Target, a bacterial heavy-metal-associated (HMA) domain: MQHTIINIKGMTCGGCTSSVTRVLSAISGVSEVNVSLEHANAEVTFDPDKTTLEAMHKVIDGAGFEVG

Starting antibody Fv, heavy and light variable domains: VH: QVQLQESGPGLVKPSETLSLTCSVSGASINDDISIWIRQPAGKGLEWIGRFLPWLPTSYNPSLRSRVTMSVDTSKNQFSLKLTSVTAADTAVYYCARARFTSSGLAGIAYWGQGTLVTVSS VL: DIQMTQSPATLSASVGDRVSITCRASQSVSSRLAWYQQKPGKAPKLLIYKASTLESGVPSRFSGSGSGSEFTLTISSLQPDDFAIYYCQQYSSVLYTFGQGTKVEIK

Structure prediction before any mutation:
């Protein structure tokens, strides 16, 4: 299991954090997701044999938020 | 060199199901967002739906009860089914793909040539 | 969902003119706004994405500006090849929407 922090722009409310949590948690190989509106990030624990940072970034961007 | 090709029947009877397939070459179907769009003659563009792995598939609310998208990864194809069609569903149907760049999601960079589907008795 | 309204519906201009097309969103789309050009019988072509980023191969006379809920496509010196219909499109939400289109006539 690996741990990463993904910076996310465009989260403005609790609904945004729930959406990011949902789409990241749906990725096979993601075991923990903690989204912070205050810190504008998501802390993700994942299996690097099952998923990648690129897949997580695409899901965040596709959901309407910006990584960075 | 990404290329998209729509295929399927050009004539569909009212109340039946419209089925289209988009063949993708030059890229993996799972790398970018797969999209169906339609355009009635002389009218604007209407988004139908989009697909990306792990992102919930979403559909135009006006069509949601009648539309399904599906993906065949082994053939690098994605498909559209629209049920219970009427004359109002007559349009040019485009398959398309929105590209991801290093700075995130871009617009719809790749389009098929479009295929006319006529709903007629 | 997010409604996109373009103005004008039709724009008549001469070759060499500077023309602008406005797109308004019913709620903020941040910078997740694209512009397309469509010629008769052809698929749309991407011109601009992220409100102001020019797609590769698109002439530099095209530019985009704006953020939030108001956006502008500008053609700095209209050419005969620019006769077309132009569409804006938001991709801020999971439900994509297009503007109704603006026809640019060169005369």

The site lay on the target's helical residues Val23, Ala26, Lys58, Val59, Asp61, Gly62 and Ala63, and on loop residues including Ile27, Ser28, Gly64, Phe65 and Glu66. Every structure and outcome here came from computational prediction, and none was measured in an assay. Residues are numbered sequentially along each chain; those marked heavy or light are the antibody's.

At the start, heavy Trp54 and Leu55 covered a largely nonpolar patch of the target, and heavy Leu52 and Phe100 lay against its Lys58. Heavy Asp31, Arg50 and Leu105 made hydrogen bonds to target Lys58, Gly62 and Asp61, respectively. Light Arg32 paired with Asp61, and light Val94 rested on Ala63. This design was the first running best.

Trial 1 changed heavy glycine 104 to tyrosine, in CDR-H3. Binding-wise, the variant was predicted to be impaired. Gly104 had only grazed target Asp61, and the tyrosine variant could not be placed on the target with confidence. The loop may have needed glycine's small size or backbone freedom.

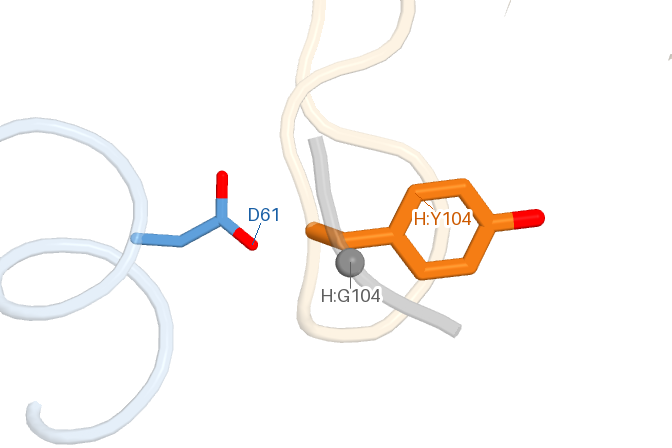
Heavy glycine 104 to tyrosine near target Asp61, with the old side chain in gray, the new one in orange and the target in blue. These views use one predicted model apiece and draw its polar contacts as dashes; the text goes by what most predictions agree on, which may be fewer bonds.

Trial 2, heavy phenylalanine 100 to arginine: a far worse binder by prediction. This CDR-H3 ring had lain against target Lys58, and no reliable binding mode emerged without it. An aromatic face suits lysine's hydrocarbon stem and charged tip, whereas arginine would probably bring like charges together.

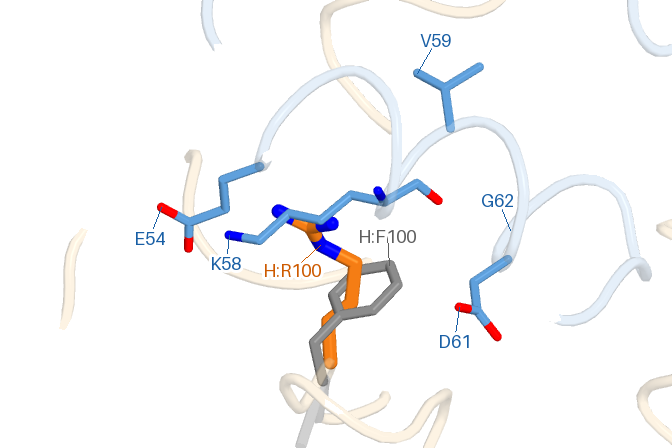
Heavy phenylalanine 100 to arginine, overlaid on the earlier pose, with target Glu54, Lys58, Val59, Asp61 and Gly62.

Trial 3 examined heavy phenylalanine 100 to leucine. Predicted binding was greatly diminished by it. The contact with target Lys58 again gave way to an uncertain pose. Leucine is nonpolar and uncharged, so repulsion could not be the whole explanation at this position; the ring's breadth or flatness seemed to matter.

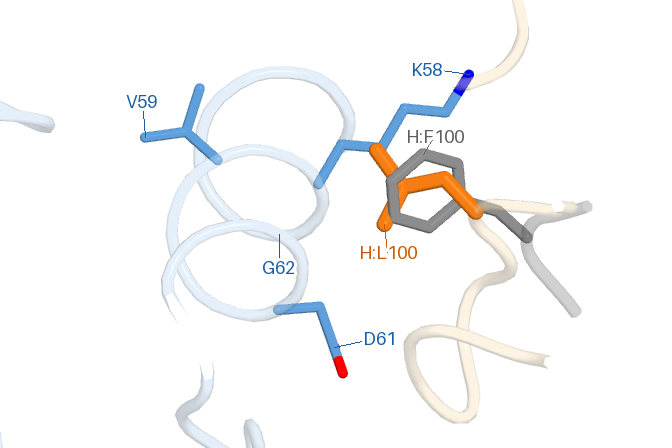
Heavy phenylalanine 100 to leucine, overlaid on the earlier pose, with target Lys58, Val59, Asp61 and Gly62.

In trial 4, carrying heavy leucine 105 to proline, the antibody was predicted to bind far worse than the running best. Leu105 had hydrogen-bonded to target Asp61 through its backbone, and the variant had no dependable placement. Proline lacks an amide hydrogen and restricts the backbone, either of which could have upset this stretch of CDR-H3.

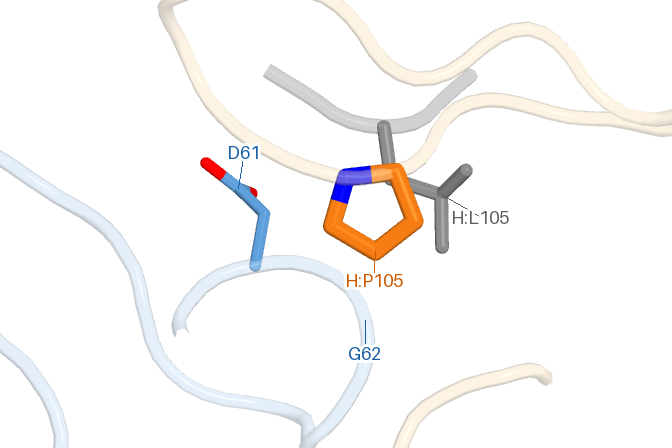
Heavy leucine 105 to proline, overlaid on the earlier pose, with target Asp61 and Gly62.

Trial 5 took heavy glycine 104 to aspartate. Modelled binding was severely impaired. A glancing contact with target Asp61 was replaced by an unresolved pose. Adding an acid beside Asp61 may have caused repulsion, on top of the loss of glycine that this variant shared with the tyrosine one.

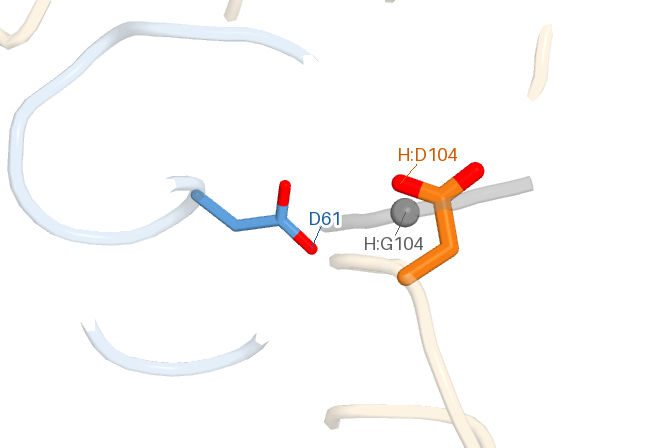
Heavy glycine 104 to aspartate, beside target Asp61.

Trial 6, heavy leucine 55 to tryptophan: a worse predicted binder. In CDR-H2, Leu55 had fitted against target Val23, Gly62 and Ala63, while the tryptophan variant settled into no trustworthy arrangement. The indole was plausibly too bulky for a spot where leucine already sat close to the helix.

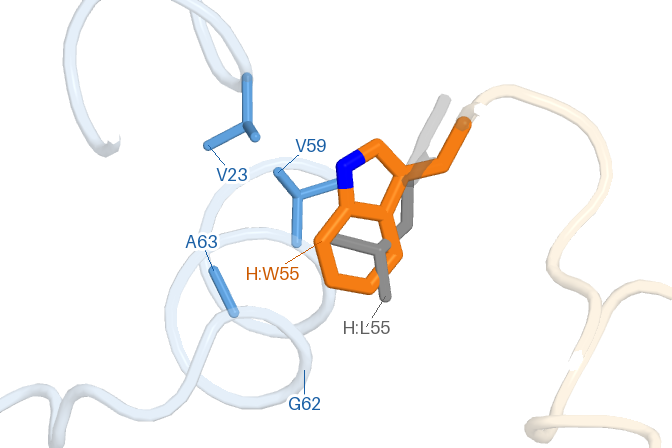
Heavy leucine 55 to tryptophan, overlaid on the earlier pose, with target Val23, Val59, Gly62 and Ala63.

Trial 7 tested heavy tryptophan 54 to tyrosine. Predicted binding was enhanced, and the variant became the running best. Tryptophan had spread over target Ala26, Ile27, Ser28 and Val59; tyrosine kept only Ala26 and Ile27. A smaller footprint does not itself explain a gain. The smaller ring may have let CDR-H2 seat differently, since neighbouring heavy Leu55 now reached Val59.

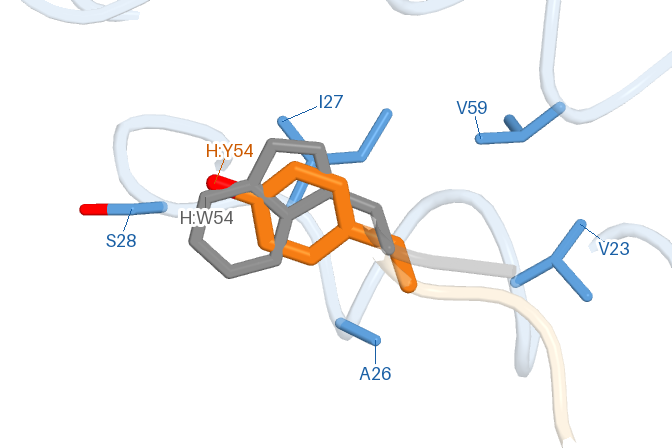
Heavy tryptophan 54 to tyrosine, with target Val23, Ala26, Ile27, Ser28 and Val59.

With light arginine 32 to alanine, in trial 8, the antibody was expected to bind far worse than the running best. This CDR-L1 arginine had formed a salt bridge with target Asp61, hydrogen-bonded to the backbone of Asp61 and Phe65, and leaned on Phe65. Alanine could offer neither the reach nor the polar groups, which likely explained why the complex became poorly defined.

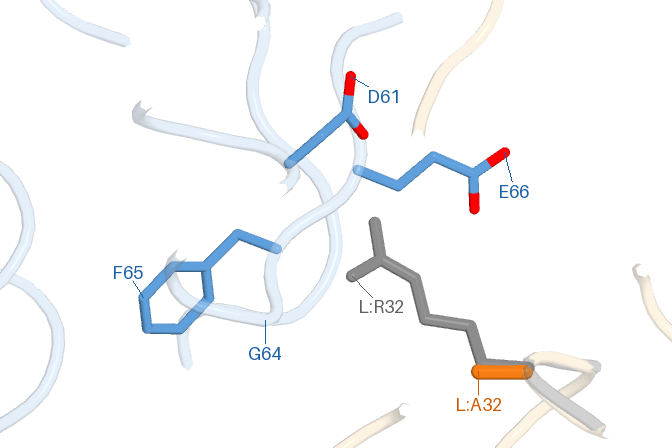
Light arginine 32 to alanine, overlaid on the earlier pose, with target Asp61, Gly64, Phe65 and Glu66.

Trial 9 changed heavy leucine 55 to serine. In binding terms, the variant was computed to be impaired. Leucine had nestled against target Val23, Val59, Gly62 and Ala63, but serine only brushed the valines, and heavy Tyr54 lost Ala26. Heavy Leu52 picked up Val59 and heavy Leu105 regained its backbone hydrogen bond to Asp61, without making up the loss. Together with the tryptophan result, this suggested a patch suited to a medium-sized nonpolar side chain.

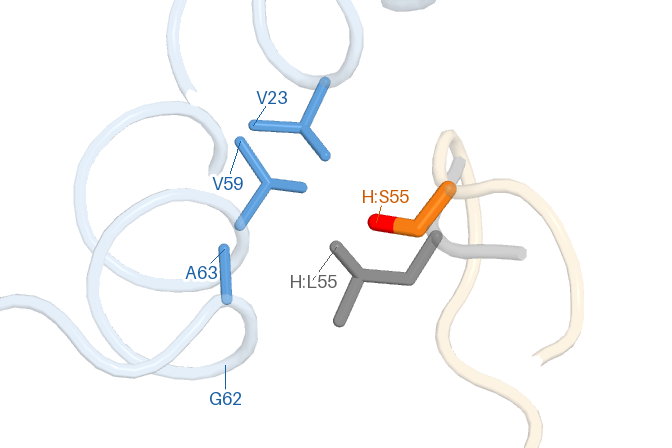
Heavy leucine 55 to serine, with target Val23, Val59, Gly62 and Ala63.

Trial 10, light arginine 32 to tyrosine: a much worse binder in the model. Arginine's bonds to target Asp61 and Phe65 had no clear successor, because the pose was unreliable. Bulk alone did not appear to be enough, and a rigid ring may have been unable to follow the path of a flexible chain.

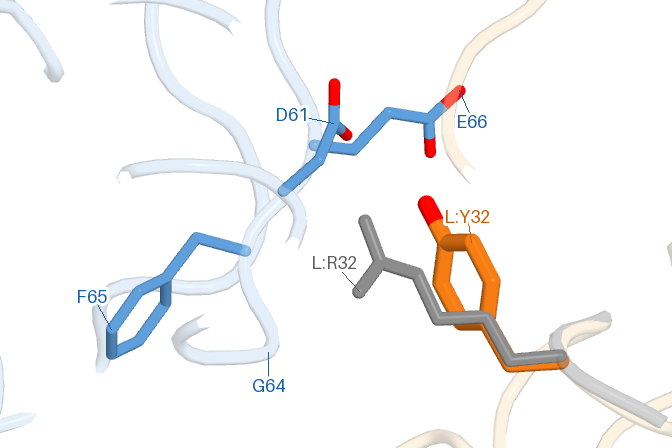
Light arginine 32 to tyrosine, overlaid on the earlier pose, with target Asp61, Gly64, Phe65 and Glu66.

Trial 11 looked at heavy leucine 105 to arginine. Computed binding was diminished by it. In the running best, Leu105 only skimmed target Asp61 and Gly62. Arginine lay against Asp61, forming a salt bridge and hydrogen bonds, and heavy Phe100 also came to touch that residue. These added contacts did not account for the decline. Possibly the new charge competed with light Arg32 or, as proline may have done, disturbed the loop.

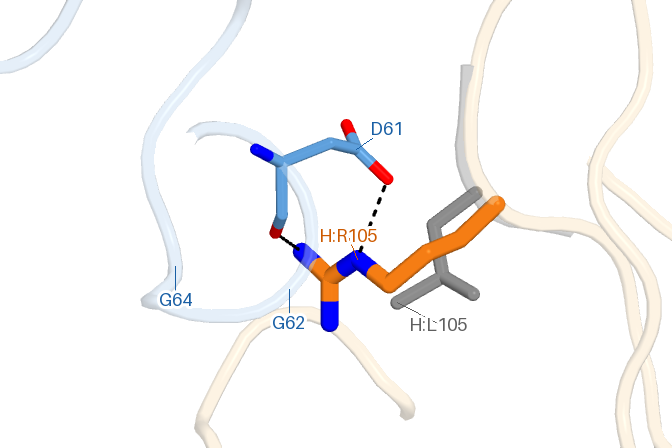
Heavy leucine 105 to arginine, with target Asp61, Gly62 and Gly64.

Carrying light serine 30 to arginine, the trial 12 variant was predicted to bind better than the running best, and replaced it, with heavy Tyr54 retained. Serine, in CDR-L1, had made no lasting contact with the target. Arginine hydrogen-bonded to the backbone of Gly64, although heavy Leu55 lost touch with Ala63. A long hydrogen-bond donor seemed well suited to the accessible backbone just past the end of the helix.

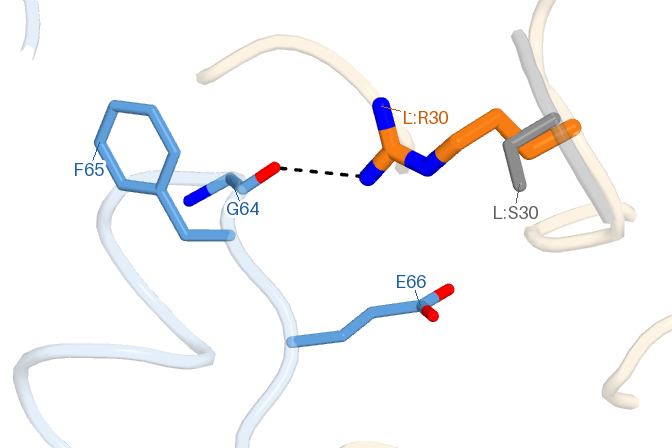
Light serine 30 to arginine, with target Gly64, Phe65 and Glu66.

Trial 13 took heavy phenylalanine 100 to glutamine. Predicted binding was heavily impaired. The ring's contact with target Lys58 was gone, and no convincing pose took its place. Charged, aliphatic and neutral polar replacements had now all fared badly, pointing to a preference for the aromatic ring.

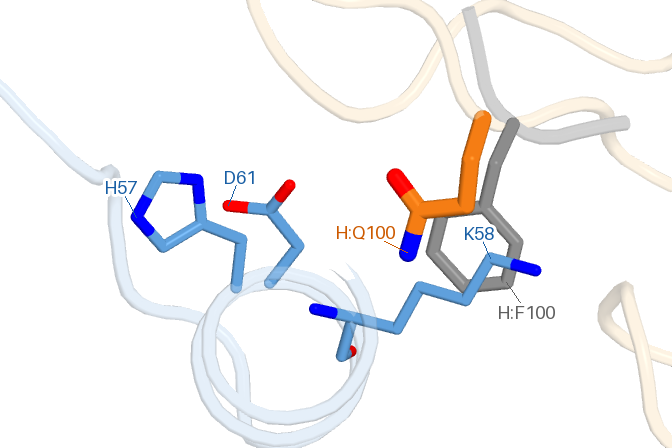
Heavy phenylalanine 100 to glutamine, with target His57, Lys58 and Asp61.

Trial 14, light arginine 32 to methionine: essentially no change in predicted binding, so the running best kept its arginine. The salt bridge to target Asp61 and the hydrogen bonds to the Asp61 and Phe65 backbone disappeared. Methionine instead lay against Glu66, which gained a salt bridge from light Lys50. A long, flexible side chain may have allowed this alternative where alanine and tyrosine did not. However, those were tested before light Arg30 was present, and it too may have cushioned the loss.

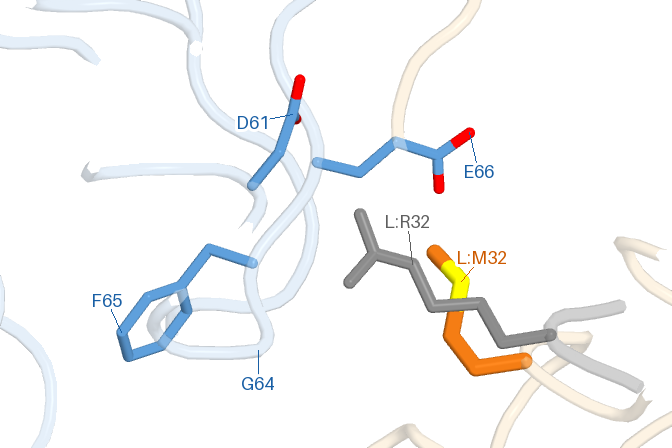
Light arginine 32 to methionine, with target Asp61, Gly64, Phe65 and Glu66.

Trial 15 examined light arginine 30 to leucine. Modelled binding was reduced. The hydrogen bond to the target's Gly64 backbone was lost and leucine found no steady partner, though heavy Leu55 recovered Ala63. Neither serine nor leucine had engaged the target here, supporting the inference that both reach and a donor group were useful.

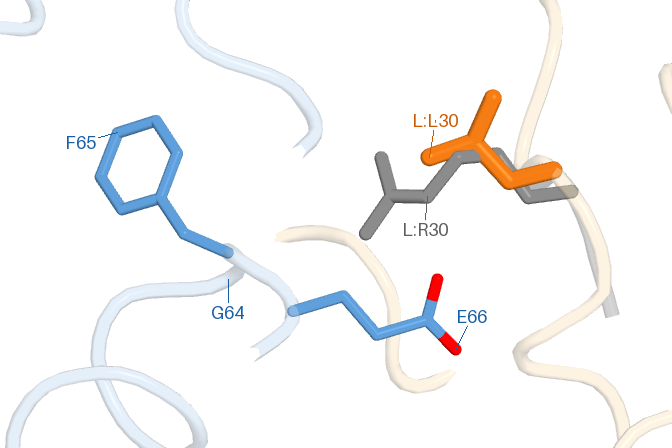
Light arginine 30 to leucine, with target Gly64, Phe65 and Glu66.

In trial 16, with heavy alanine 106 to glycine, the antibody was predicted to bind better than the running best, and the substitution was kept. Neither residue made a steady contact with the target, so the interface offered no direct explanation. Removing the methyl group may have helped CDR-H3 adopt a favorable shape.

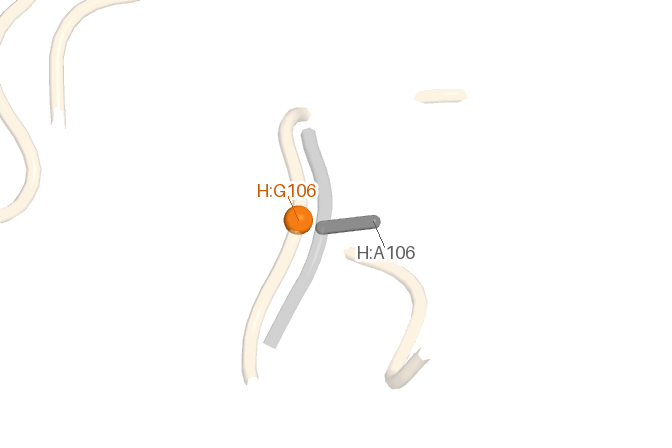
Heavy alanine 106 to glycine, with no target residue near enough to be shown.

The best design overall combined heavy tryptophan 54 to tyrosine, light serine 30 to arginine and heavy alanine 106 to glycine. It was predicted to bind far better than the starting antibody, with moderate confidence in the modelled interface.

Its sequence: VH: QVQLQESGPGLVKPSETLSLTCSVSGASINDDISIWIRQPAGKGLEWIGRFLPYLPTSYNPSLRSRVTMSVDTSKNQFSLKLTSVTAADTAVYYCARARFTSSGLGGIAYWGQGTLVTVSS VL: DIQMTQSPATLSASVGDRVSITCRASQSVRSRLAWYQQKPGKAPKLLIYKASTLESGVPSRFSGSGSGSEFTLTISSLQPDDFAIYYCQQYSSVLYTFGQGTKVEIK

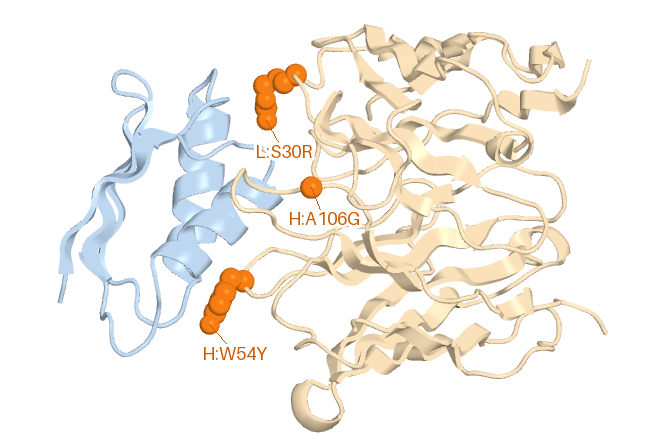
The whole final complex, with the target in pale blue, the antibody in pale orange and the side chains that differ from the start as orange spheres.

For this target, the predictions favored fitted nonpolar contacts from the heavy chain. These were an aromatic ring at heavy 100 against target Lys58, a leucine-sized side chain at heavy 55 on Val23, Val59 and Gly62, and tyrosine rather than tryptophan at heavy 54 on Ala26 and Ile27. From the light chain they favored long side chains at the end of the helix: arginine at 30 for the Gly64 backbone, and arginine at 32 for Asp61 and the Phe65 backbone, with methionine tolerated there alongside Arg30. Heavy Asp31, heavy Arg50 and light Val94 kept their contacts with Lys58, Gly62 and Ala63 but were never varied.

Within CDR-H3, the predictions preferred glycine at heavy 104 and 106 and leucine at 105. They argued against bulk or negative charge at heavy 104, proline or arginine at heavy 105, non-aromatic residues at heavy 100, a much larger or a small polar residue at heavy 55, and alanine or tyrosine at light 32. More contacts alone did not ensure better predicted binding.